# Minibinder variants against a HEPN domain-containing protein

The target is a HEPN domain-containing protein from Cytophagales.

Target sequence: MKPISELVWNRAVETLDDATANLQDERYLVAVNRSYYAVFYALTVLLYEKEHLNTKSHSGAHAKFRELYIKTGEFQKKASTWLDKVWELRQAGDYDFDEHITGEEAEQAVESARLFIKATANYFEK

Starting binder: MSRRERRRERRLREFLLDAETDMDIKIFRLAAAIEAGESPEEIERLARALVRSAARVREAAKKVD

Backbone model:
């Protein structure tokens, strides 16, 4: 992993810890937000390691990750599903007060982020 | 403070957190582009995006105070 990538990877891990803590505090919207950004930091590292940081939108970054890591078989297809879950819930939370994001939904977001981060960690250990 | 006012303050702080995170990512993208030796045009584009994100953070911070 490149030196700059290590710094951003630490941000991904810290953000996942924040998501977990906010879930435990029943701050569901914040937990979802932190879950998405933990994944996005990890995805940003993955794109940088393949020198593809020229995307201009979240959706563009998601598509590039799928092209470079999912379609190639470097990540299991499940990682694409985890990304979809945190993205869907983060978008729902952008326009929601507390009534639309349940504790169960926040738990799903944190779990999806944890699994994505674990898959990314395993990828770089090889 | 009313229930409605508490919800509004919480949403403003959440928006600030989101803006700060976006700015952090743009700092990383600029640093990575410099390290990679990307074109001056791309570095300028990324620097301009960072400046816009910082302005967004500043405006969001004013609303929570």
């Amino acid at each position: 992993m490149k030196p700059i990538s290590e710094l951003v990877w630490n941000r991904a891990v810290e953000t996942l810890d924040d998501a977990t803590a906010n879930l435990q505090d029943e701050r569901y919207l914040v937990a979802v937000n932190r879950s998405y950004y933990a994944v996005f930091y990890a995805l940003t590292v993955l794109l940088y390691e393949k020198e593809h940081l020229n995307t201009k939108s979240h959706s563009g970054a998601h598509a590039k990750f799928r092209e470079l890591y999912i379609k190639t078989g470097e990540f299991q297809k499940k990682a694409s599903t985890w990304l979809d879950k945190v993205w869907e819930l983060r978008q729902a939370g952008d326009y929601d007060f507390d009534e639309h994001i349940t504790g169960e939904e926040a738990e799903q977001a944190v779990e999806s982020a944890r699994l994505f981060i674990k898959a990314t960690a395993n990828y770089f250990e090889k | 403070m009313s229930r409605r006012e508490r919800r509004r303050e919480r949403r403003l702080r959440e928006f600030l957190l989101d803006a700060e995170t976006d700015m952090d990512i743009k700092i990383f993208r600029l640093a990575a582009a410099i390290e990679a030796g990307e074109s001056p045009e791309e570095i300028e584009r990324l620097a301009r995006a960072l400046v816009r994100s910082a302005a967004r953070v500043r405006e969001a911070a004013k609303k929570v105070d």

All structures and binding effects described here are predicted by computation, and none is measured.

## The flanks of the binder's first helix

The first variant is R11K+A32I+E35Y. In the starting binder, which is the initial baseline, R11 rests on target F97, A32 on target Y48 and E35 on target I4. The combination is predicted to be unfavorable. Binder K11 forms a salt bridge with target D96, I32 contacts target I4, Y48 and L53, and Y35 stays on I4. These contacts do not explain the setback.

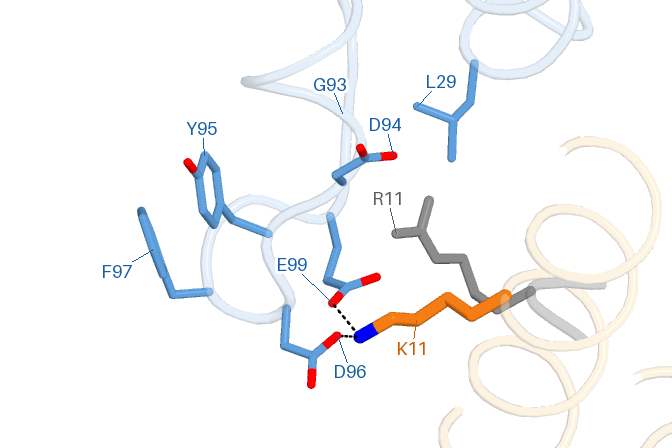
R11K near target D96, F97 and E99, with the old side chain gray, the new one orange and target residues blue. These views use one predicted model apiece and draw its polar contacts as dashes; the text goes by what most predictions agree on, which may be fewer bonds.

D24E lengthens an acid that forms a salt bridge with target R11 and both packs against and hydrogen-bonds to target Y41. The expectation is that it strengthens binding, and it becomes the baseline. Glutamate keeps the salt bridge and hydrogen bond but now packs against target R11. Its extra methylene probably lets it lie along the arginine while still pairing with the charge.

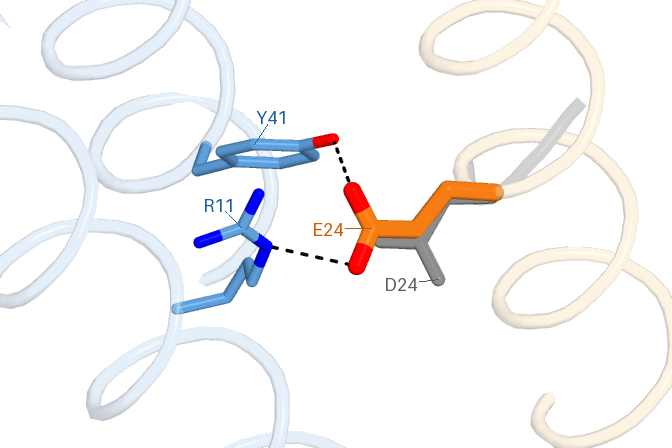
D24E beside target R11 and Y41.

## The middle of the binding face

E14Q+F28H+A31K alters the binder's contacts with target L29 (from E14), V8, R11 and Y41 (from F28), and I4 (from A31). Carrying these mutations, the binder is predicted to bind far worse than the baseline, and no reliable pose emerges. Placing polar side chains against a largely hydrophobic patch is a plausible cause, although the mutations cannot be judged separately.

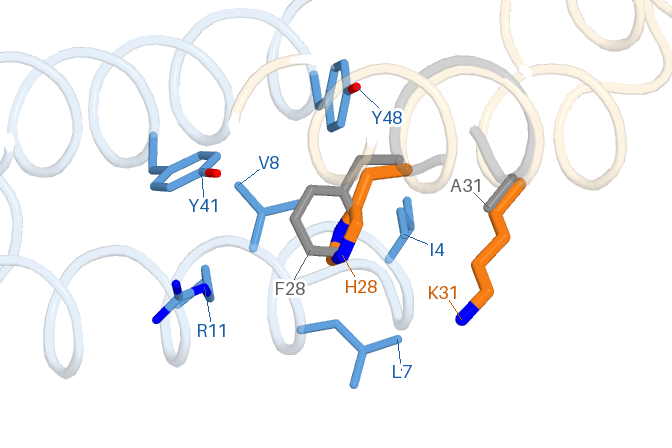
F28H and A31K, laid onto the earlier design's pose, near target I4, V8, R11 and Y41.

D18P replaces an aspartate that hydrogen-bonds to target N33 and pairs with target R90, while lying near the like charge of target D94. The predicted effect is strongly unfavorable. The binder shifts, and P18 simply rests on target Y37. Proline lacks the amide hydrogen needed within a helix, so it may distort the binding face as well as removing polar contacts.

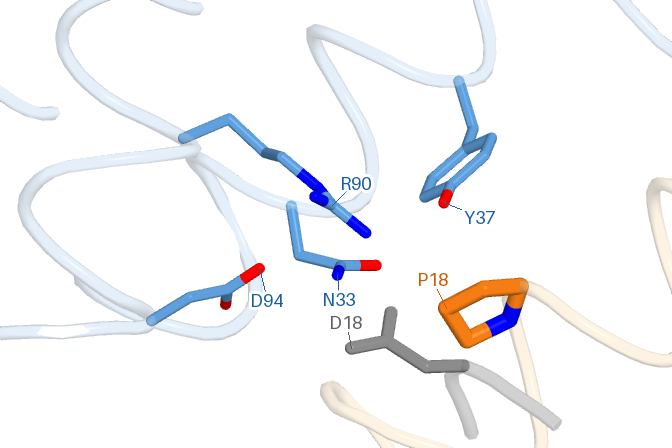
D18P among target N33, Y37, R90 and D94.

L17R+D18A+T21K changes the same aspartate along with binder L17, which lies against target R34, and T21, which hydrogen-bonds to R34 and touches target Y37. The calculation suggests that this greatly weakens binding, and it yields no trustworthy placement. Repulsion is a reasonable inference, since the new positive charges replace residues that touched a target arginine.

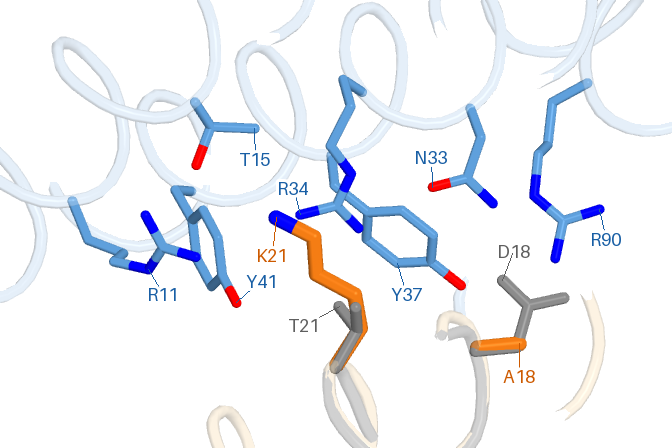
T21K and D18A, laid onto the earlier design's pose, near target N33, R34, Y37 and R90.

In E14R+I25S+F28K, the outgoing E14 touches target L29, I25 sits among target Y37, F40 and Y41, and F28 covers target V8, R11 and Y41. With these changes, modelled binding falls far below the baseline, and the binder's position is left uncertain. Serine and lysine are probably poor substitutes for large hydrophobic side chains here, and K28 would also bring a positive charge near target R11.

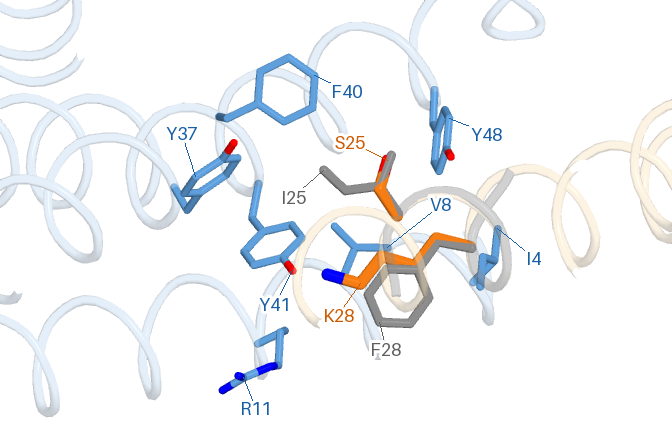
F28K and I25S, laid onto the earlier design's pose, near target V8, R11, Y37, F40 and Y41.

D18V+E35D+A61G affects D18, the partner of target N33 and R90; E35, which packs on target I4 and hydrogen-bonds to its backbone; and A61, a second-helix residue with no persistent target contact. The set is computed to be highly unfavorable. Binder V18 only grazes target N33, Y37 and R90, D35 turns to hydrogen-bond with target Y48, and G61 stays out of contact. Binder A31 and A32 also leave target I4. Poorer contact at both sites may contribute, as may the low helix propensity of the new residues.

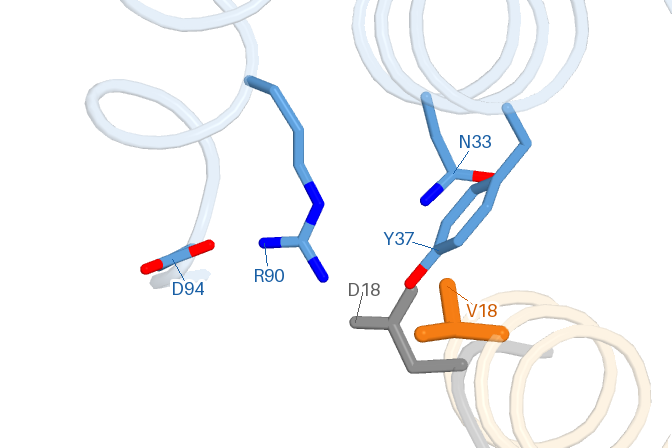
D18V among target N33, Y37, R90 and D94.

## Target Y48 and the surrounding face

R29H replaces an arginine that leans on target L53 and hydrogen-bonds to its backbone. Binding is expected to strengthen, and this variant becomes the baseline. H29 packs against target Y48 and hydrogen-bonds to it through both side chain and backbone, while the backbone of binder F28 also bonds to Y48. The compact ring seems to let this helical turn settle against the tyrosine.

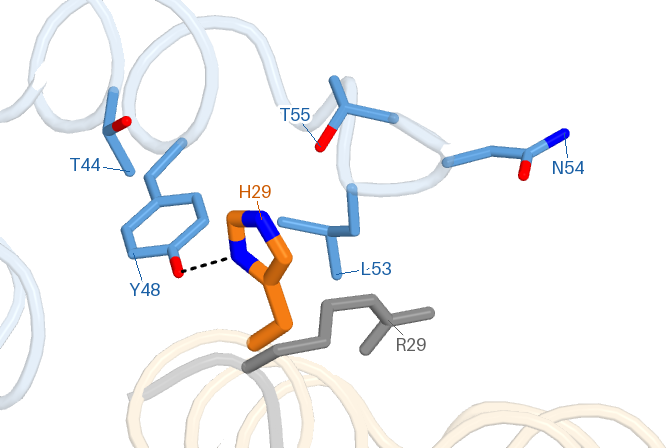
R29H near target Y48, L53 and T55.

L17D+F28L+A32S changes L17, which lies on target R34; F28, which packs on target V8, R11 and Y41; and A32, which touches target I4 and Y48. Carrying this set, the binder is predicted to bind much worse than the baseline. It settles in a different position, with D17 bonding to target N33 and touching Y37, L28 on target L7 and V8, and S32 bonding to the backbone of target I4. Binder T21 loses its bond to target R34. The smaller leucine may anchor the helix less well, though any of the mutations could drive the shift.

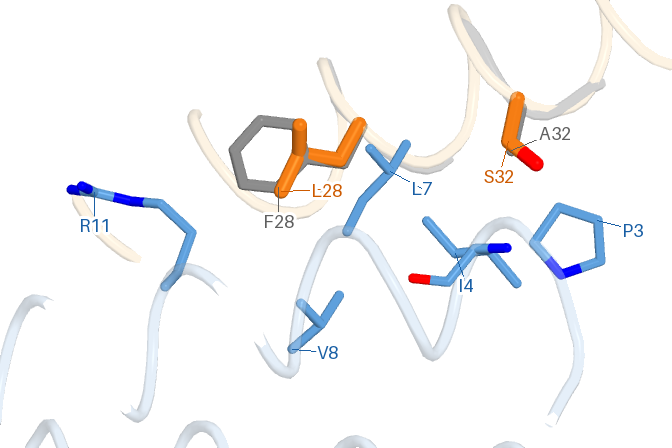
F28L and A32S near target I4, L7 and V8, with the old binder laid onto the new pose.

A36D puts an acid in place of an alanine that just brushes target L53. The prediction is unfavorable. D36 packs against and hydrogen-bonds to target Y48, but binder F28 and H29 lose their hydrogen bonds to that residue. The aspartate appears to compete for a tyrosine that is already well engaged.

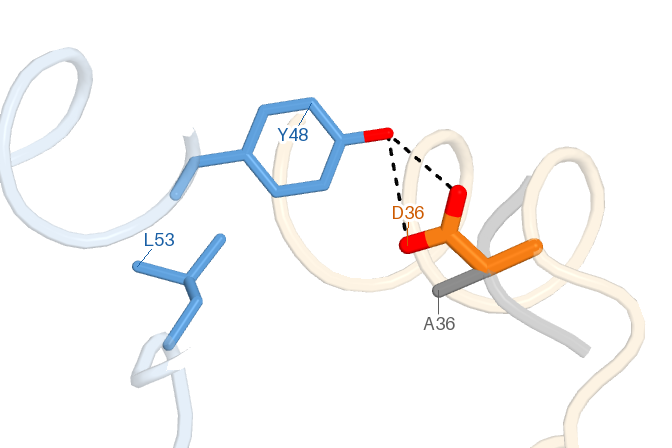
A36D beside target Y48 and L53.

F15Q replaces a phenylalanine that makes no lasting contact with the target. It is expected to leave binding about the same, and the baseline is retained. Q15 makes no lasting contact either, which probably explains why so different a side chain matters so little.

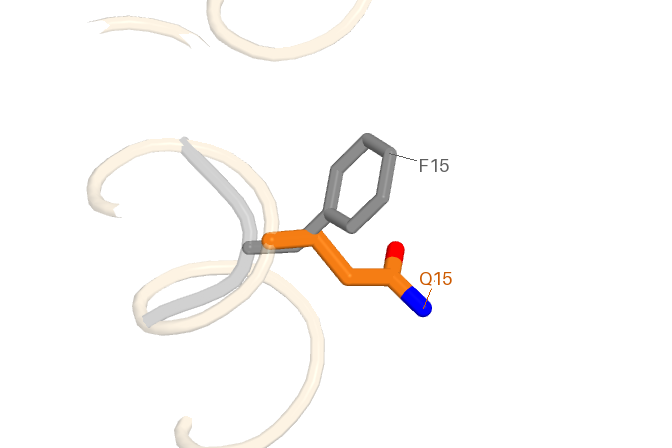
F15Q, with no target residue close enough to be drawn.

D18Q+I25A+F28Y alters D18, now bonded to target N33, Y37 and R90, together with I25 on target Y37, F40 and Y41, and F28 on target V8, R11 and Y41. This binder is modelled as far weaker than the baseline. Q18 merely packs on target N33, and A25 scarcely reaches target F40 and Y41. Y28 keeps the phenylalanine's packing partners and adds target L7, but loses the backbone bond to target Y48. The gap left by isoleucine is a likely contributor, though its effect is not isolated.

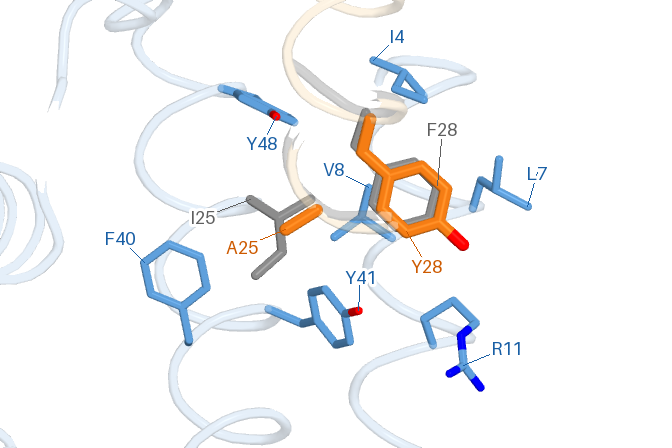
F28Y and I25A near target L7, V8, R11, F40 and Y41.

## Opposite target N33, R34 and Y37

In E14N+F15Q+D18G, the outgoing E14 touches target L29 and V30 near the like charge of target D98, F15 has no stable partner, and D18 bonds to target N33, Y37 and R90. The combination is predicted to be favorable and becomes the baseline. N14 hydrogen-bonds to target D94 and the backbone of L29, and its own backbone bonds to target N33. Q15 now reaches the backbone of target D94 and packs on Y95. The backbone of G18 and the side chain of binder D22 bond to target Y37.

Removing acids near an acidic target loop, and leaving no side chain at position 18, may let the helix approach more closely. F15Q has little predicted effect alone, so any benefit from it seems to depend on its neighbors, whose contributions remain unseparated.

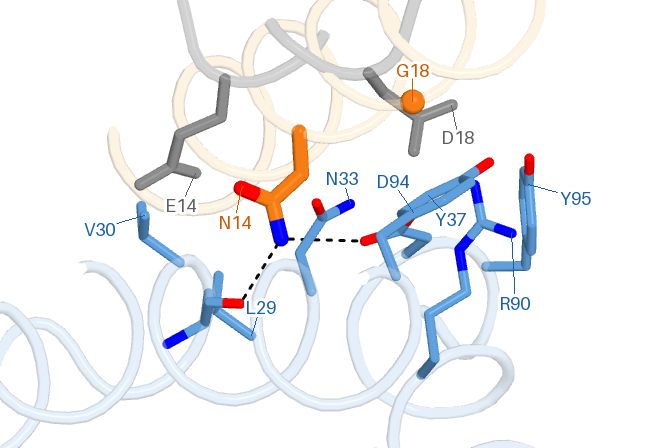
E14N and D18G near target L29, N33, Y37, D94 and Y95.

T21V swaps a hydroxyl for a methyl in a residue that hydrogen-bonds to target R34 and packs on target Y37 and Y41. The calculation suggests that it sharply weakens binding. Valine keeps the packing but loses the hydrogen bond, and binder R11 loses contact with target D96, F97 and E99. Because the shape barely changes, the missing polar partner for target R34 is the likely cause.

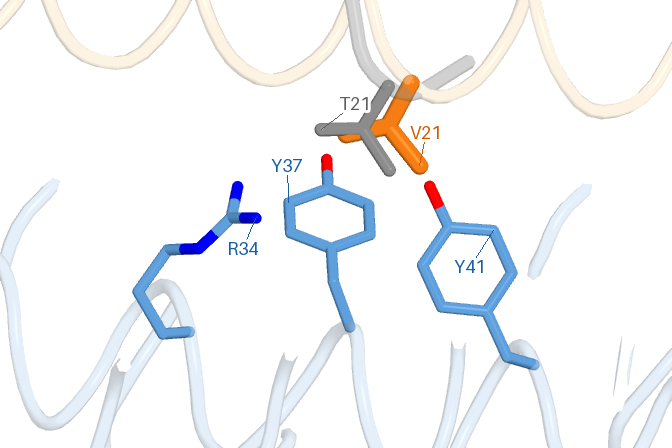
T21V beside target R34, Y37 and Y41.

L17Y+A32I+E42L replaces L17 on target R34, A32 on target I4 and Y48, and E42, which lightly touches target N54. Carrying these, the binder is predicted to bind worse than the baseline. Y17 extends to target Y37 and I32 to target L53, while L42 has no sustained contact. The hydrogen bonds from binder G18 to target Y37 and from T21 to target R34 disappear, suggesting that the added bulk disturbs the close fit.

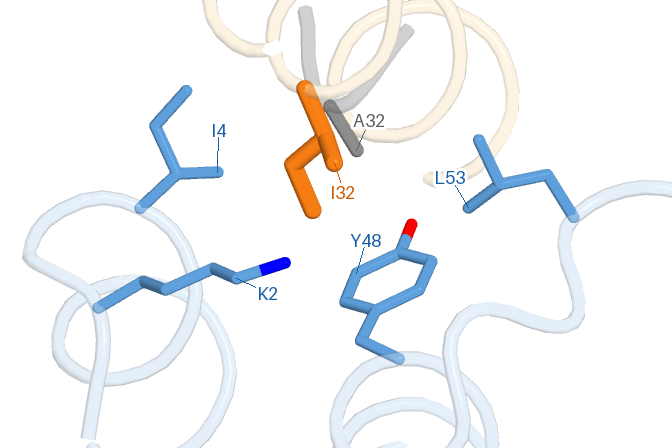
A32I near target I4, Y48 and L53.

T21D puts an acid in place of the threonine that bonds to target R34 and packs on target Y37 and Y41. It has essentially no predicted effect, and the baseline stands. D21 keeps that packing, forms salt bridges with target R11 and R34, and hydrogen-bonds to target Y41. Aspartate apparently meets the need for a polar partner, with its gains perhaps offset by the cost of burying a charge and by lost packing between binder L17 and target R34.

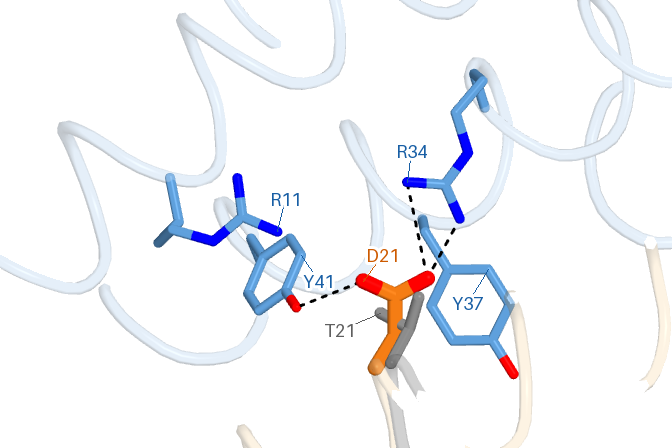
T21D among target R11, R34, Y37 and Y41.

## What the target wants from a binder

The best design carries E14N+F15Q+D18G+D24E+R29H and is predicted to bind far better than the starting binder, with a confidently modelled interface.

Final binder: MSRRERRRERRLRNQLLGAETDMEIKIFHLAAAIEAGESPEEIERLARALVRSAARVREAAKKVD

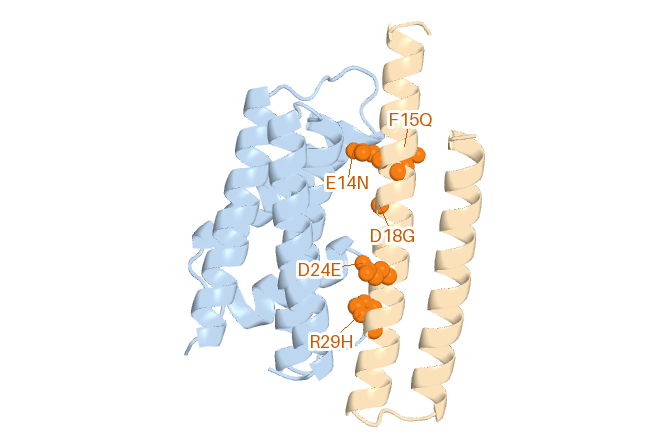
The final complex, with the target pale blue, the binder pale orange and side chains that differ from the start as orange spheres.

The predictions favor a single helix carrying the interface, with hydrophobic I25 against target Y37, F40 and Y41, and F28 against target V8, R11 and Y41. Every variant that replaces either fares much worse, although all contain other mutations too. Position 21 needs a small polar partner for target R34, either threonine or aspartate. Glutamate at 24 suits target R11, and histidine at 29 suits target Y48. Toward the target's acidic loop, the favored arrangement combines the neutral amides N14 and Q15 with G18, alongside the binder's original R11.

The predictions argue against proline at 18, valine at 21 and an aspartate at 36 that competes for target Y48. More tentatively, since the evidence comes from combined mutations, they disfavor positive charges facing target R11 or R34 and added bulk at binder positions 17 and 32.